# Mutations in a minibinder against a caspase p20 domain protein

The target was a caspase family p20 domain-containing protein from Euarchontoglires.

Target sequence: MENTENSVDAKSIKNLETKVIHGSKSMDSGIFLDNRYKMDYPEMGLCIVINNKNFHKSTGMAPRLGTDVDAASIRETFMNLKYEVRNKNDLSCEEIMNLMYSVSKEDHSKRSSFVCVILSHGEEGKIFGTNGPVDLKRLTKFFRGDLCRSLTGKPKLFIIQVVHN

Starting binder sequence: MSKFVIIIFGDSKLLTFKFDFDNGKVTFSFDTSDDDDDDDDDREEIEFDLDNEDMSFSDRLASIIKLAMEFIIR

Computed backbone of the complex, before any changes:
């Protein structure tokens, strides 16, 4: 009898979700896929939330109504995922850059991952500080493996919500 | 007024998820950053239609975060 179990189309997404949640059963469902990130460090990591609601008049950017509700919801979500959440409000470009640099220089050795959530105005490849735009690549660069060694091999997640006019 | 959620993650390879809620689309793109912008940059984009979801923006955002966490970490 020949093996015809190679019908992948109908089950590809479902198989992925199953492997993500439980993986092989090698450790009482504690192990996720052999080559996935190690997530059993003592801490899940930091979750930095940058919530920019009010912008300098020179930017021409309207206040972002509703962003405080979104920031609170995001804080609750990540706290339930056991992250150490740090909320910051209305940061200028320089303050955003200084914050990212400072966080990248912390010792993340006991942390499994890093999360940064940014709620602001934005455009292609850029997000707004309260006084103007910042290139997203400059922010993520602080956390690349050769520049933030205590996060090397660990997932770094940037979640960016923007509003265009 | 357009709202986007862009999720960027990775270590030596960056995965970018762009959620366009006004048009009901999700774009996934893959980029390898350990070689910078070398020839090995086969940037692939996969587009999915979100119009089948009848959810508020807040519910969609929470679901996207949960999916990203399950895909990347769990």
């Amino acid at each position: 009898m020949e093996n015809t179990e190679n019908s992948v189309d109908a089950k590809s997404i479902k198989n992925l979700e199953t492997k993500v949640i439980h993986g092989s059963k090698s450790m009482d469902s504690g192990i996720f896929l052999d080559n996935r990130y190690k997530m059993d460090y003592p801490e899940m990591g930091l979750c930095i939330v940058i919530n920019n609601k009010n912008f300098h008049k020179s930017t021409g950017m309207a206040p972002r109504l509703g962003t405080d509700v979104d920031a609170a919801s995001i804080r609750e979500t990540f706290m339930n995922l056991k992250y150490e959440v740090r909320n910051k409000n209305d940061l200028s470009c320089e303050e955003i850059m200084n914050l990212m640099y400072s966080v990248s220089k912390e010792d993340h050795s006991k942390r499994s991952s890093f999360v940064c959530v940014i709620l602001s105005h934005g455009e292609e490849g850029k997000i707004f500080g309260t006084n103007g735009p910042v290139d997203l690549k400059r922010l993520t660069k602080f956390f690349r493996g050769d520049l933030c060694r205590s996060l090397t091999g660990k997932p770094k997640l940037f979640i960016i919500q923007v509003v265009h006019n | 007024m357009s709202k986007f959620v862009i999720i960027i993650f990775g270590d030596s390879k960056l995965l970018t998820f762009k959620f366009d809620f006004d048009n009901g689309k999700v774009t996934f793109s893959f980029d390898t950053s350990d070689d910078d912008d070398d020839d090995d940059d086969d940037r692939e984009e996969i587009e999915f239609d979100l119009d089948n979801e009848d959810m508020s923006f807040s519910d969609r955002l929470a679901s996207i975060i949960k999916l990203a966490m399950e895909f990347i970490i769990r």

All structures and mutational effects described here were inferred from computer predictions rather than measured.

## Trial 1: D35A

The mutation D35A replaced an aspartate in a highly acidic binder loop, where it had no lasting contact with the target. Under this mutation, the predicted affinity moved upward, and the variant became the working design.

A35 only grazed target R144, while binder I46 gained a contact with target M27. Removing a charge may have eased repulsion among the loop's aspartates and let the binder settle differently, since the alanine itself added little to the interface.

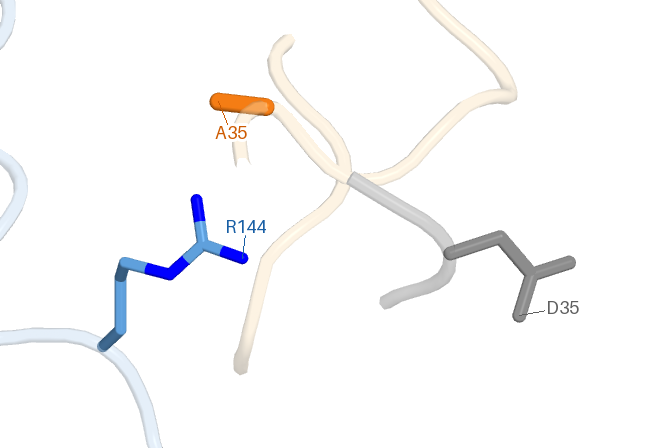
D35A near target R144, with the old binder laid onto the new pose, the old side chain in gray, the new one in orange and target residues in blue. The close-ups each come from a single predicted structure, whose polar contacts are dashed; a bond that most other predictions lack is treated as absent in the text.

## Trial 2: L50Y

L50Y put a large aromatic side chain in place of a binder loop leucine that did not consistently touch the target. With this mutation, the binder was predicted to bind worse, so the working design was retained.

Y50 found no steady partner either, and the pose shifted. Binder D11 lost its backbone hydrogen bond and packing with target G145, and binder E44 left target M27. Accommodating the ring may have disturbed the binder's shape, showing how a residue outside the interface could still affect it.

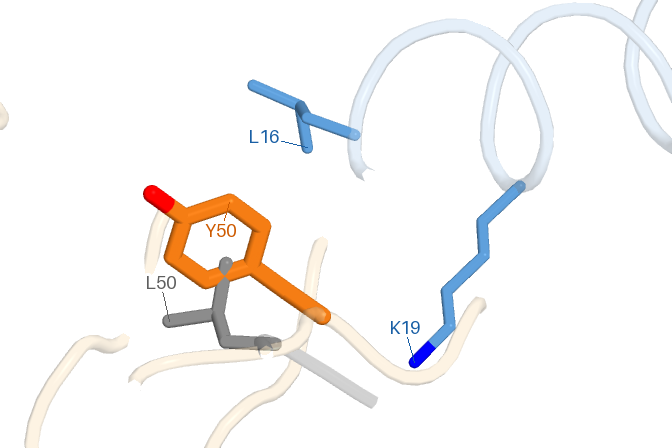
The L50Y site with target L16 and K19.

## Trial 3: I8W

I8W enlarged a residue in the binder's first strand that rested against target L157. Set against the working design, the variant fell far behind in predicted binding and was discarded.

The complex could no longer be modelled with confidence, so the tryptophan's contacts were unknown. This strand paired with a target strand through backbone hydrogen bonds, an arrangement that leaves limited room for side chains. An indole ring may not have fitted the space that suited isoleucine.

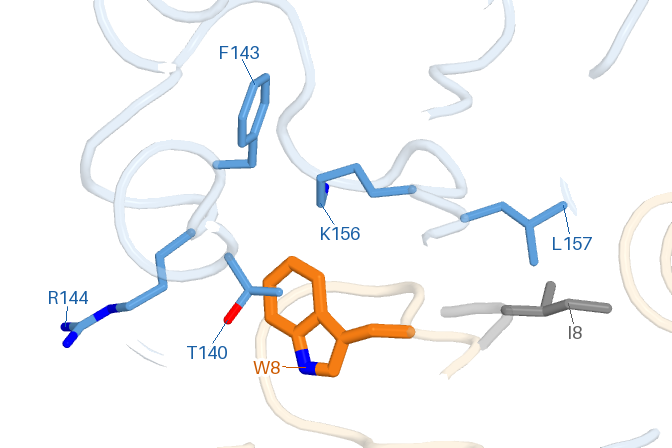
The I8W site with target T140, F143, R144, K156 and L157.

## Trial 4: K3E

K3E reversed a charge near the start of the same strand, where binder K3 formed a backbone hydrogen bond with target V162. The predicted affinity barely moved under this mutation, and the working design kept its lysine.

E3 lay against target V163, and the bond to V162 passed to binder F4. Binder S2 gained a backbone bond to target H164, and binder M1 touched V163. Meanwhile, binder V5 and I7 lost their backbone bonds to target I160 and F158, and F4 left target Q161. The strand appeared to have slipped, with gains at its tip offsetting losses farther along.

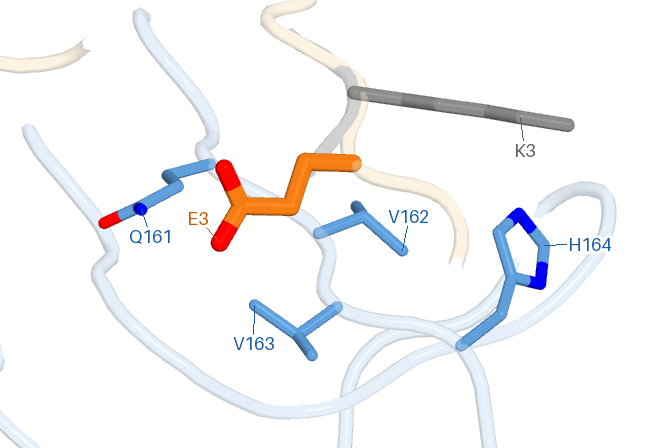
The K3E site with target Q161, V162, V163 and H164.

## Trial 5: F19A

F19A removed the ring of a phenylalanine in the binder's second strand that contacted L16 on a target helix. Once this change was made, the binder was expected to bind less well, and the mutation was not kept.

A19 had no persistent target contact, and the binder moved. Its F17 lost target V20 and its D11 lost target G145, although its I72 reached target Y37. A methyl group was probably too small to cover the hydrophobic surface of L16 and steady the binder against that helix.

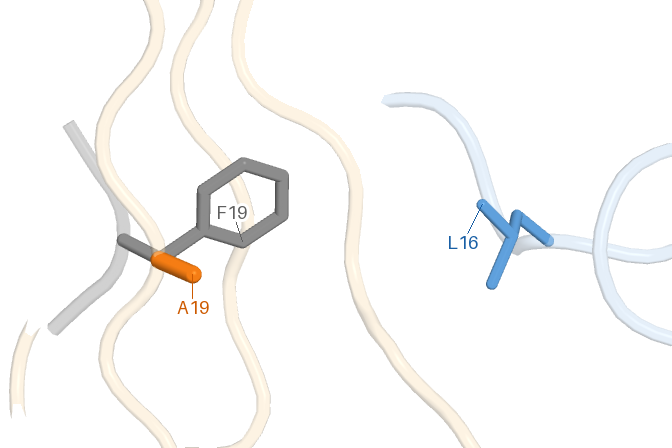
The F19A site with target L16.

## Trial 6: S12M

S12M lengthened a residue in the loop after the binder's first strand, where serine brushed target R144. In the prediction, the variant greatly underperformed the working design, which stayed unchanged.

No reliable binding pose emerged. So faint an original contact did not explain the loss. Possibly the loop needed a small polar residue to hold neighboring D11 against the target.

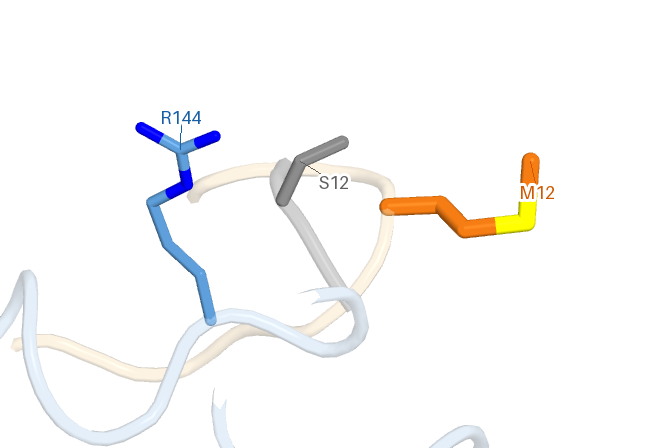
The S12M site with target R144.

## Trial 7: S2V

S2V introduced a branched hydrophobic residue at the tip of the binder's first strand, where serine lightly touched target Q161, V162 and V163. Under S2V, the computed affinity dropped sharply, and the mutation was set aside.

The binder's placement became uncertain. Valine generally favors strands, but that tendency was evidently not enough here, and the serine's weak contacts offered no clear explanation.

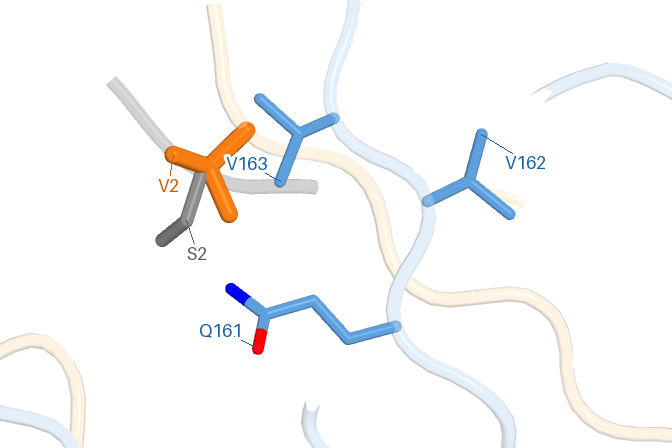
The S2V site with target Q161, V162 and V163.

## Trial 8: K3M

K3M exchanged the binder lysine whose backbone bonded to target V162 for an uncharged residue of similar length. With methionine there, the binder was predicted to bind worse, so K3 remained.

M3 preserved the bond to V162, but the pose shifted and the far end of the strand loosened. Binder G10 lost its hydrogen bond to target K156, and binder D11 lost its bond and packing with target G145. Since glutamate had been tolerated, position 3 seemed to prefer a charged side chain of either sign.

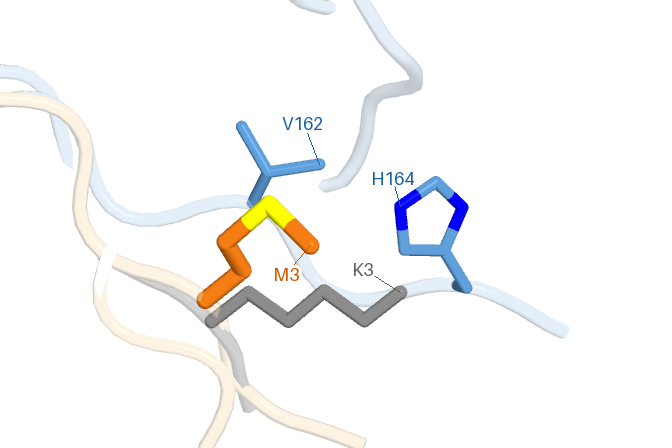
The K3M site with target V162 and H164.

## Trial 9: I8V

I8V shortened by one carbon the binder isoleucine that lay against target L157. Compared with the working design, the variant did far worse in predicted binding and was dropped.

The prediction gave no dependable pose. With both a larger and a smaller replacement faring badly, position 8 appeared to need a close steric fit, whether against the target or within the binder itself.

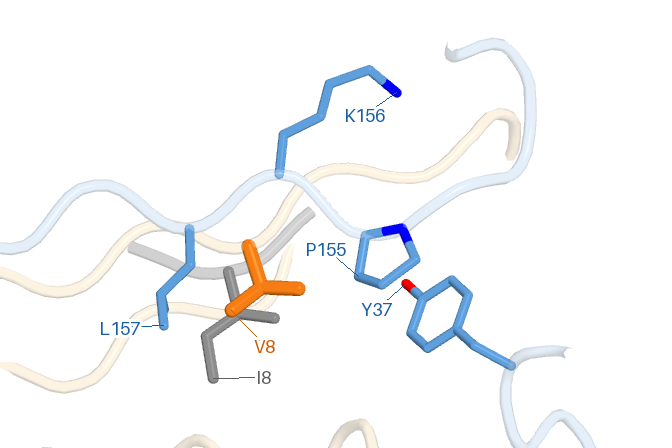
The I8V site with target Y37, P155, K156 and L157.

## Trial 10: F9Y

F9Y added a hydroxyl group to a ring in the binder's first strand. F9 nestled against target T140, F143, K156 and F158, and its backbone hydrogen-bonded to K156. The modelled affinity moved steeply downward under this mutation, which was not carried forward.

The tyrosine variant could not be positioned confidently. The site may already have been crowded by phenylalanine, leaving no room to extend the ring.

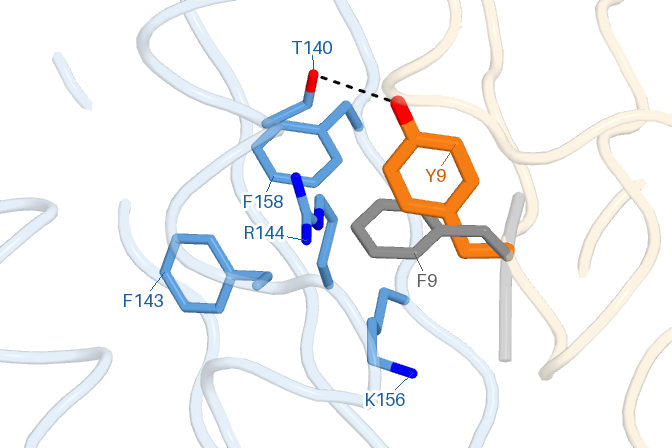
The F9Y site with target T140, F143, R144, K156 and F158.

## Trial 11: F9D

F9D replaced the same binder ring, with its contacts to target T140, F143, K156 and F158, by a short acidic side chain. With this mutation, the binder was predicted to bind better. The working design now carried D35A and F9D.

D9 kept the backbone bond to K156 and gave up the ring's packing. Binder I7 now contacted target F158, and binder I46 reached target S24. Binder D11 traded its backbone-to-backbone bond with target G145 for another hydrogen bond to that residue's backbone. Binder I8 lost its contact with target L157, and binder G10 its bond to K156.

Relief of crowding would fit both this result and that of F9Y. The positive charges of nearby target R144 and K156 may also have favored aspartate, although D9 showed no salt bridge.

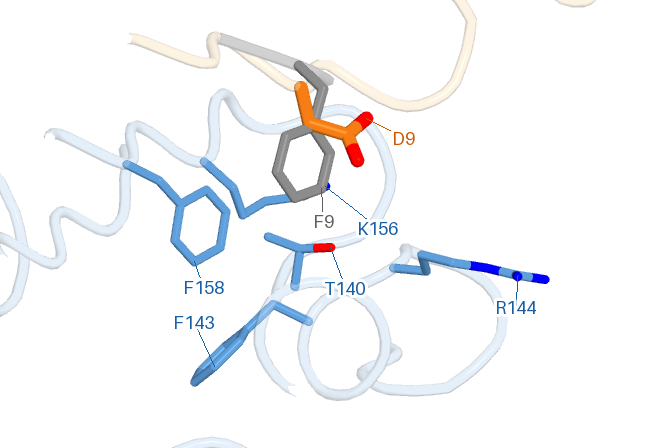
The F9D site with target T140, F143, R144, K156 and F158.

## Trial 12: I46K

I46K placed a charge in the binder's fourth strand, where isoleucine touched target G23 and S24. The variant roughly matched the working design in predicted binding and was not adopted.

K46 made no steady target contact. The isoleucine's packing against these small residues probably contributed little, and the flexible lysine may have turned toward solvent.

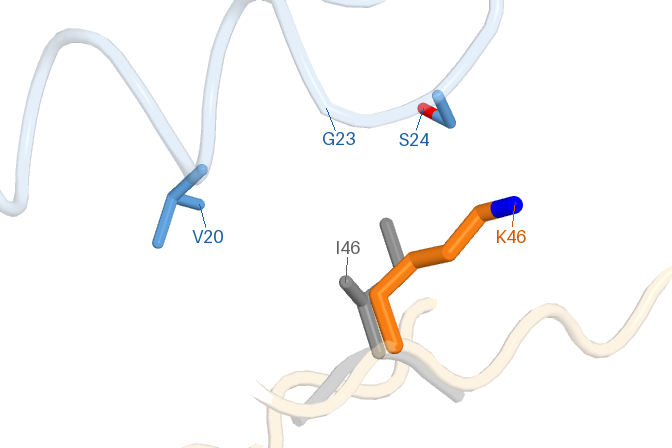
The I46K site with target V20, G23 and S24.

## Trial 13: F19D

F19D substituted an acid for the binder phenylalanine that contacted target L16. Under this mutation, the predicted affinity fell a long way, and F19 was retained.

No trustworthy pose was found. Like alanine, aspartate removed the ring, but it also brought a charge toward a hydrophobic surface and is poorly suited to strands. Either property could account for the larger loss.

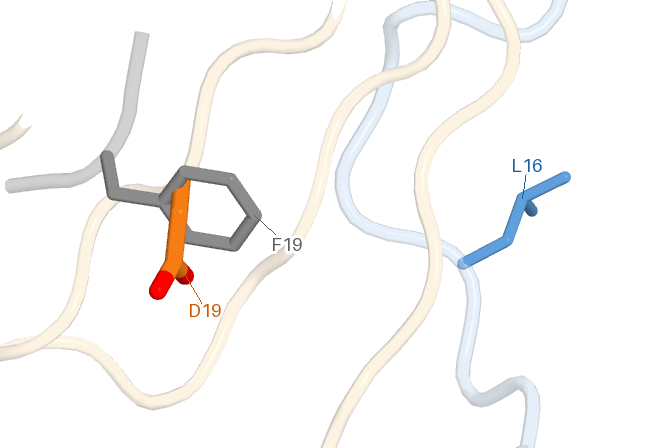
The F19D site with target L16.

## Trial 14: K3L

K3L put a branched hydrophobic residue at the binder position whose backbone paired with target V162. With leucine there, the binder was expected to bind much worse, leaving the working design as it was.

The bound arrangement was too uncertain to interpret. Both hydrophobic replacements had now done worse than lysine, whereas glutamate had held level. A charged side chain may have helped orient this end of the strand by favoring the solvent.

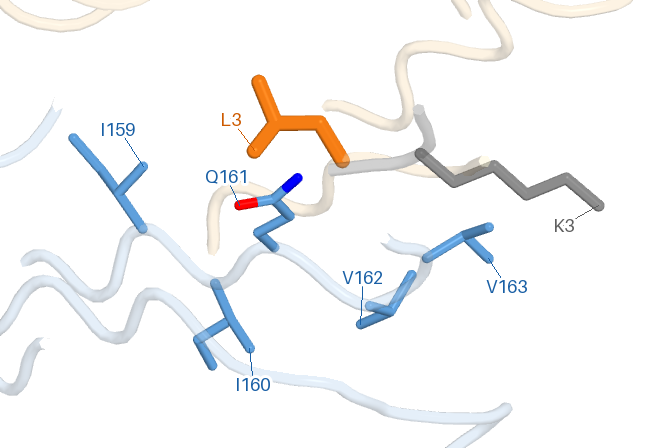
The K3L variant laid onto the earlier design's pose, with target I159, I160, Q161, V162 and V163.

## Trial 15: I6H

I6H introduced a polar ring into the middle of the binder's first strand, where isoleucine made only glancing contact with target L157 and F158. The variant trailed the working design by a wide margin in the prediction and was discarded.

Its pose could not be established. The light contacts alone did not explain this, but isoleucine may have supported the strand's shape and hydrophobic packing in a way histidine could not.

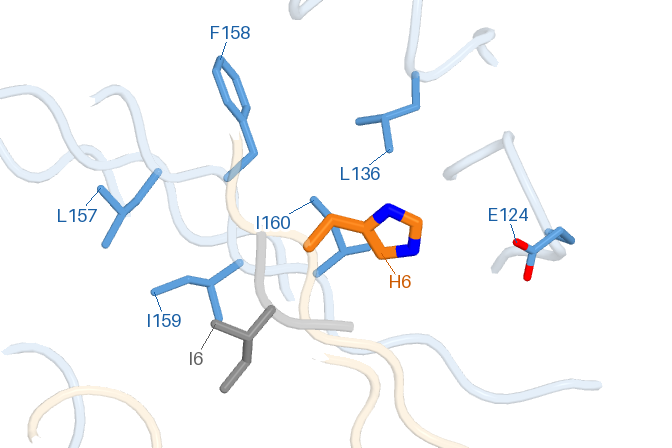
The I6H site with target E124, L136, L157, F158, I159 and I160.

## Trial 16: F57S

F57S replaced a ring in the binder's helix that lay against target D70 and Q161 with a small polar side chain. Under this mutation, the predicted affinity rose, and F57S joined the working design.

S57 formed a hydrogen bond with D70, and binder L61 gained packing against the same target residue. Serine probably suited this polar patch because it offered the carboxylate a hydrogen-bond partner, while its smaller size may have let the helix approach more closely.

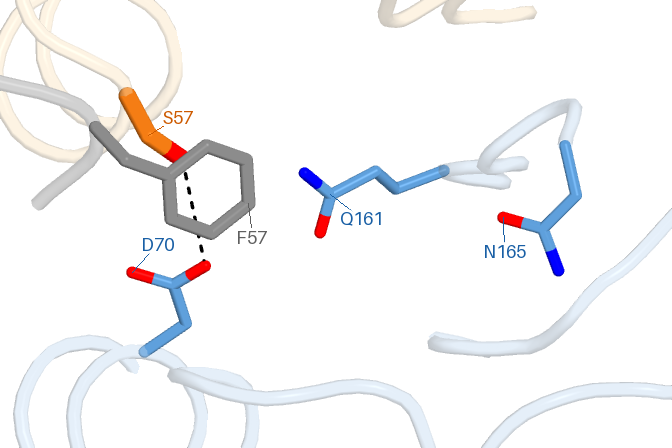
The F57S site with target D70, Q161 and N165.

## The resulting design

The best design combined D35A, F9D and F57S. It was predicted to bind far better than the starting binder, and its interface was modelled with confidence.

Final binder sequence: MSKFVIIIDGDSKLLTFKFDFDNGKVTFSFDTSDADDDDDDDREEIEFDLDNEDMSSSDRLASIIKLAMEFIIR

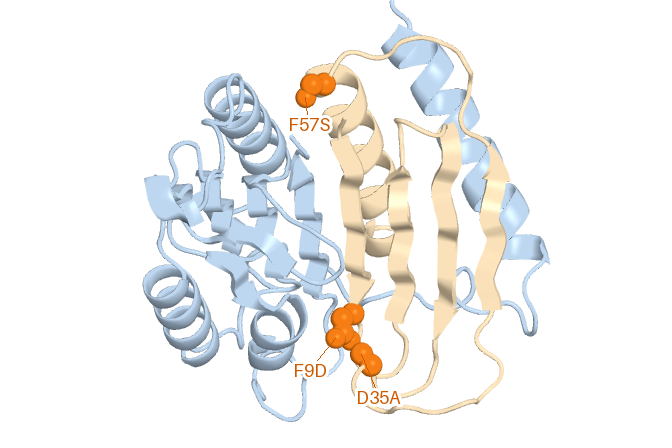
The whole final complex, with the target in pale blue, the binder in pale orange and the side chains that differ from the start as orange spheres.

## What the predictions favored

The predictions favored a binder that paired its first strand with the target's, joining the backbones of binder K3, V5, I7 and D9 to target V162, I160, F158 and K156. This strand did best with isoleucine at positions 6 and 8, serine at 2, a charged residue at 3 and a short acid at 9.

Hydrophobic side chains covered the target's nonpolar surfaces. Binder F19 met target L16, and its ring proved important when mutated. Binder F17, F48 and F71 gathered around target V20, while helix residues L61, I65, M69 and I72 lay along target I74, T77, F78, Y83 and L157, although these binder positions were not tested.

Charged target residues were matched with polar partners. Binder S57 hydrogen-bonded to target D70, and salt bridges linked binder D11 to target K156, binder D34 and D36 to target R144, and binder K18 to target E124. Alanine was preferred to aspartate at binder position 35, and position 46 tolerated lysine.

The predictions argued against aromatic rings at binder positions 9, 50 and 57, hydrophobic replacements at 2, 3 and 12, histidine at 6, resizing I8, and removing the ring of F19.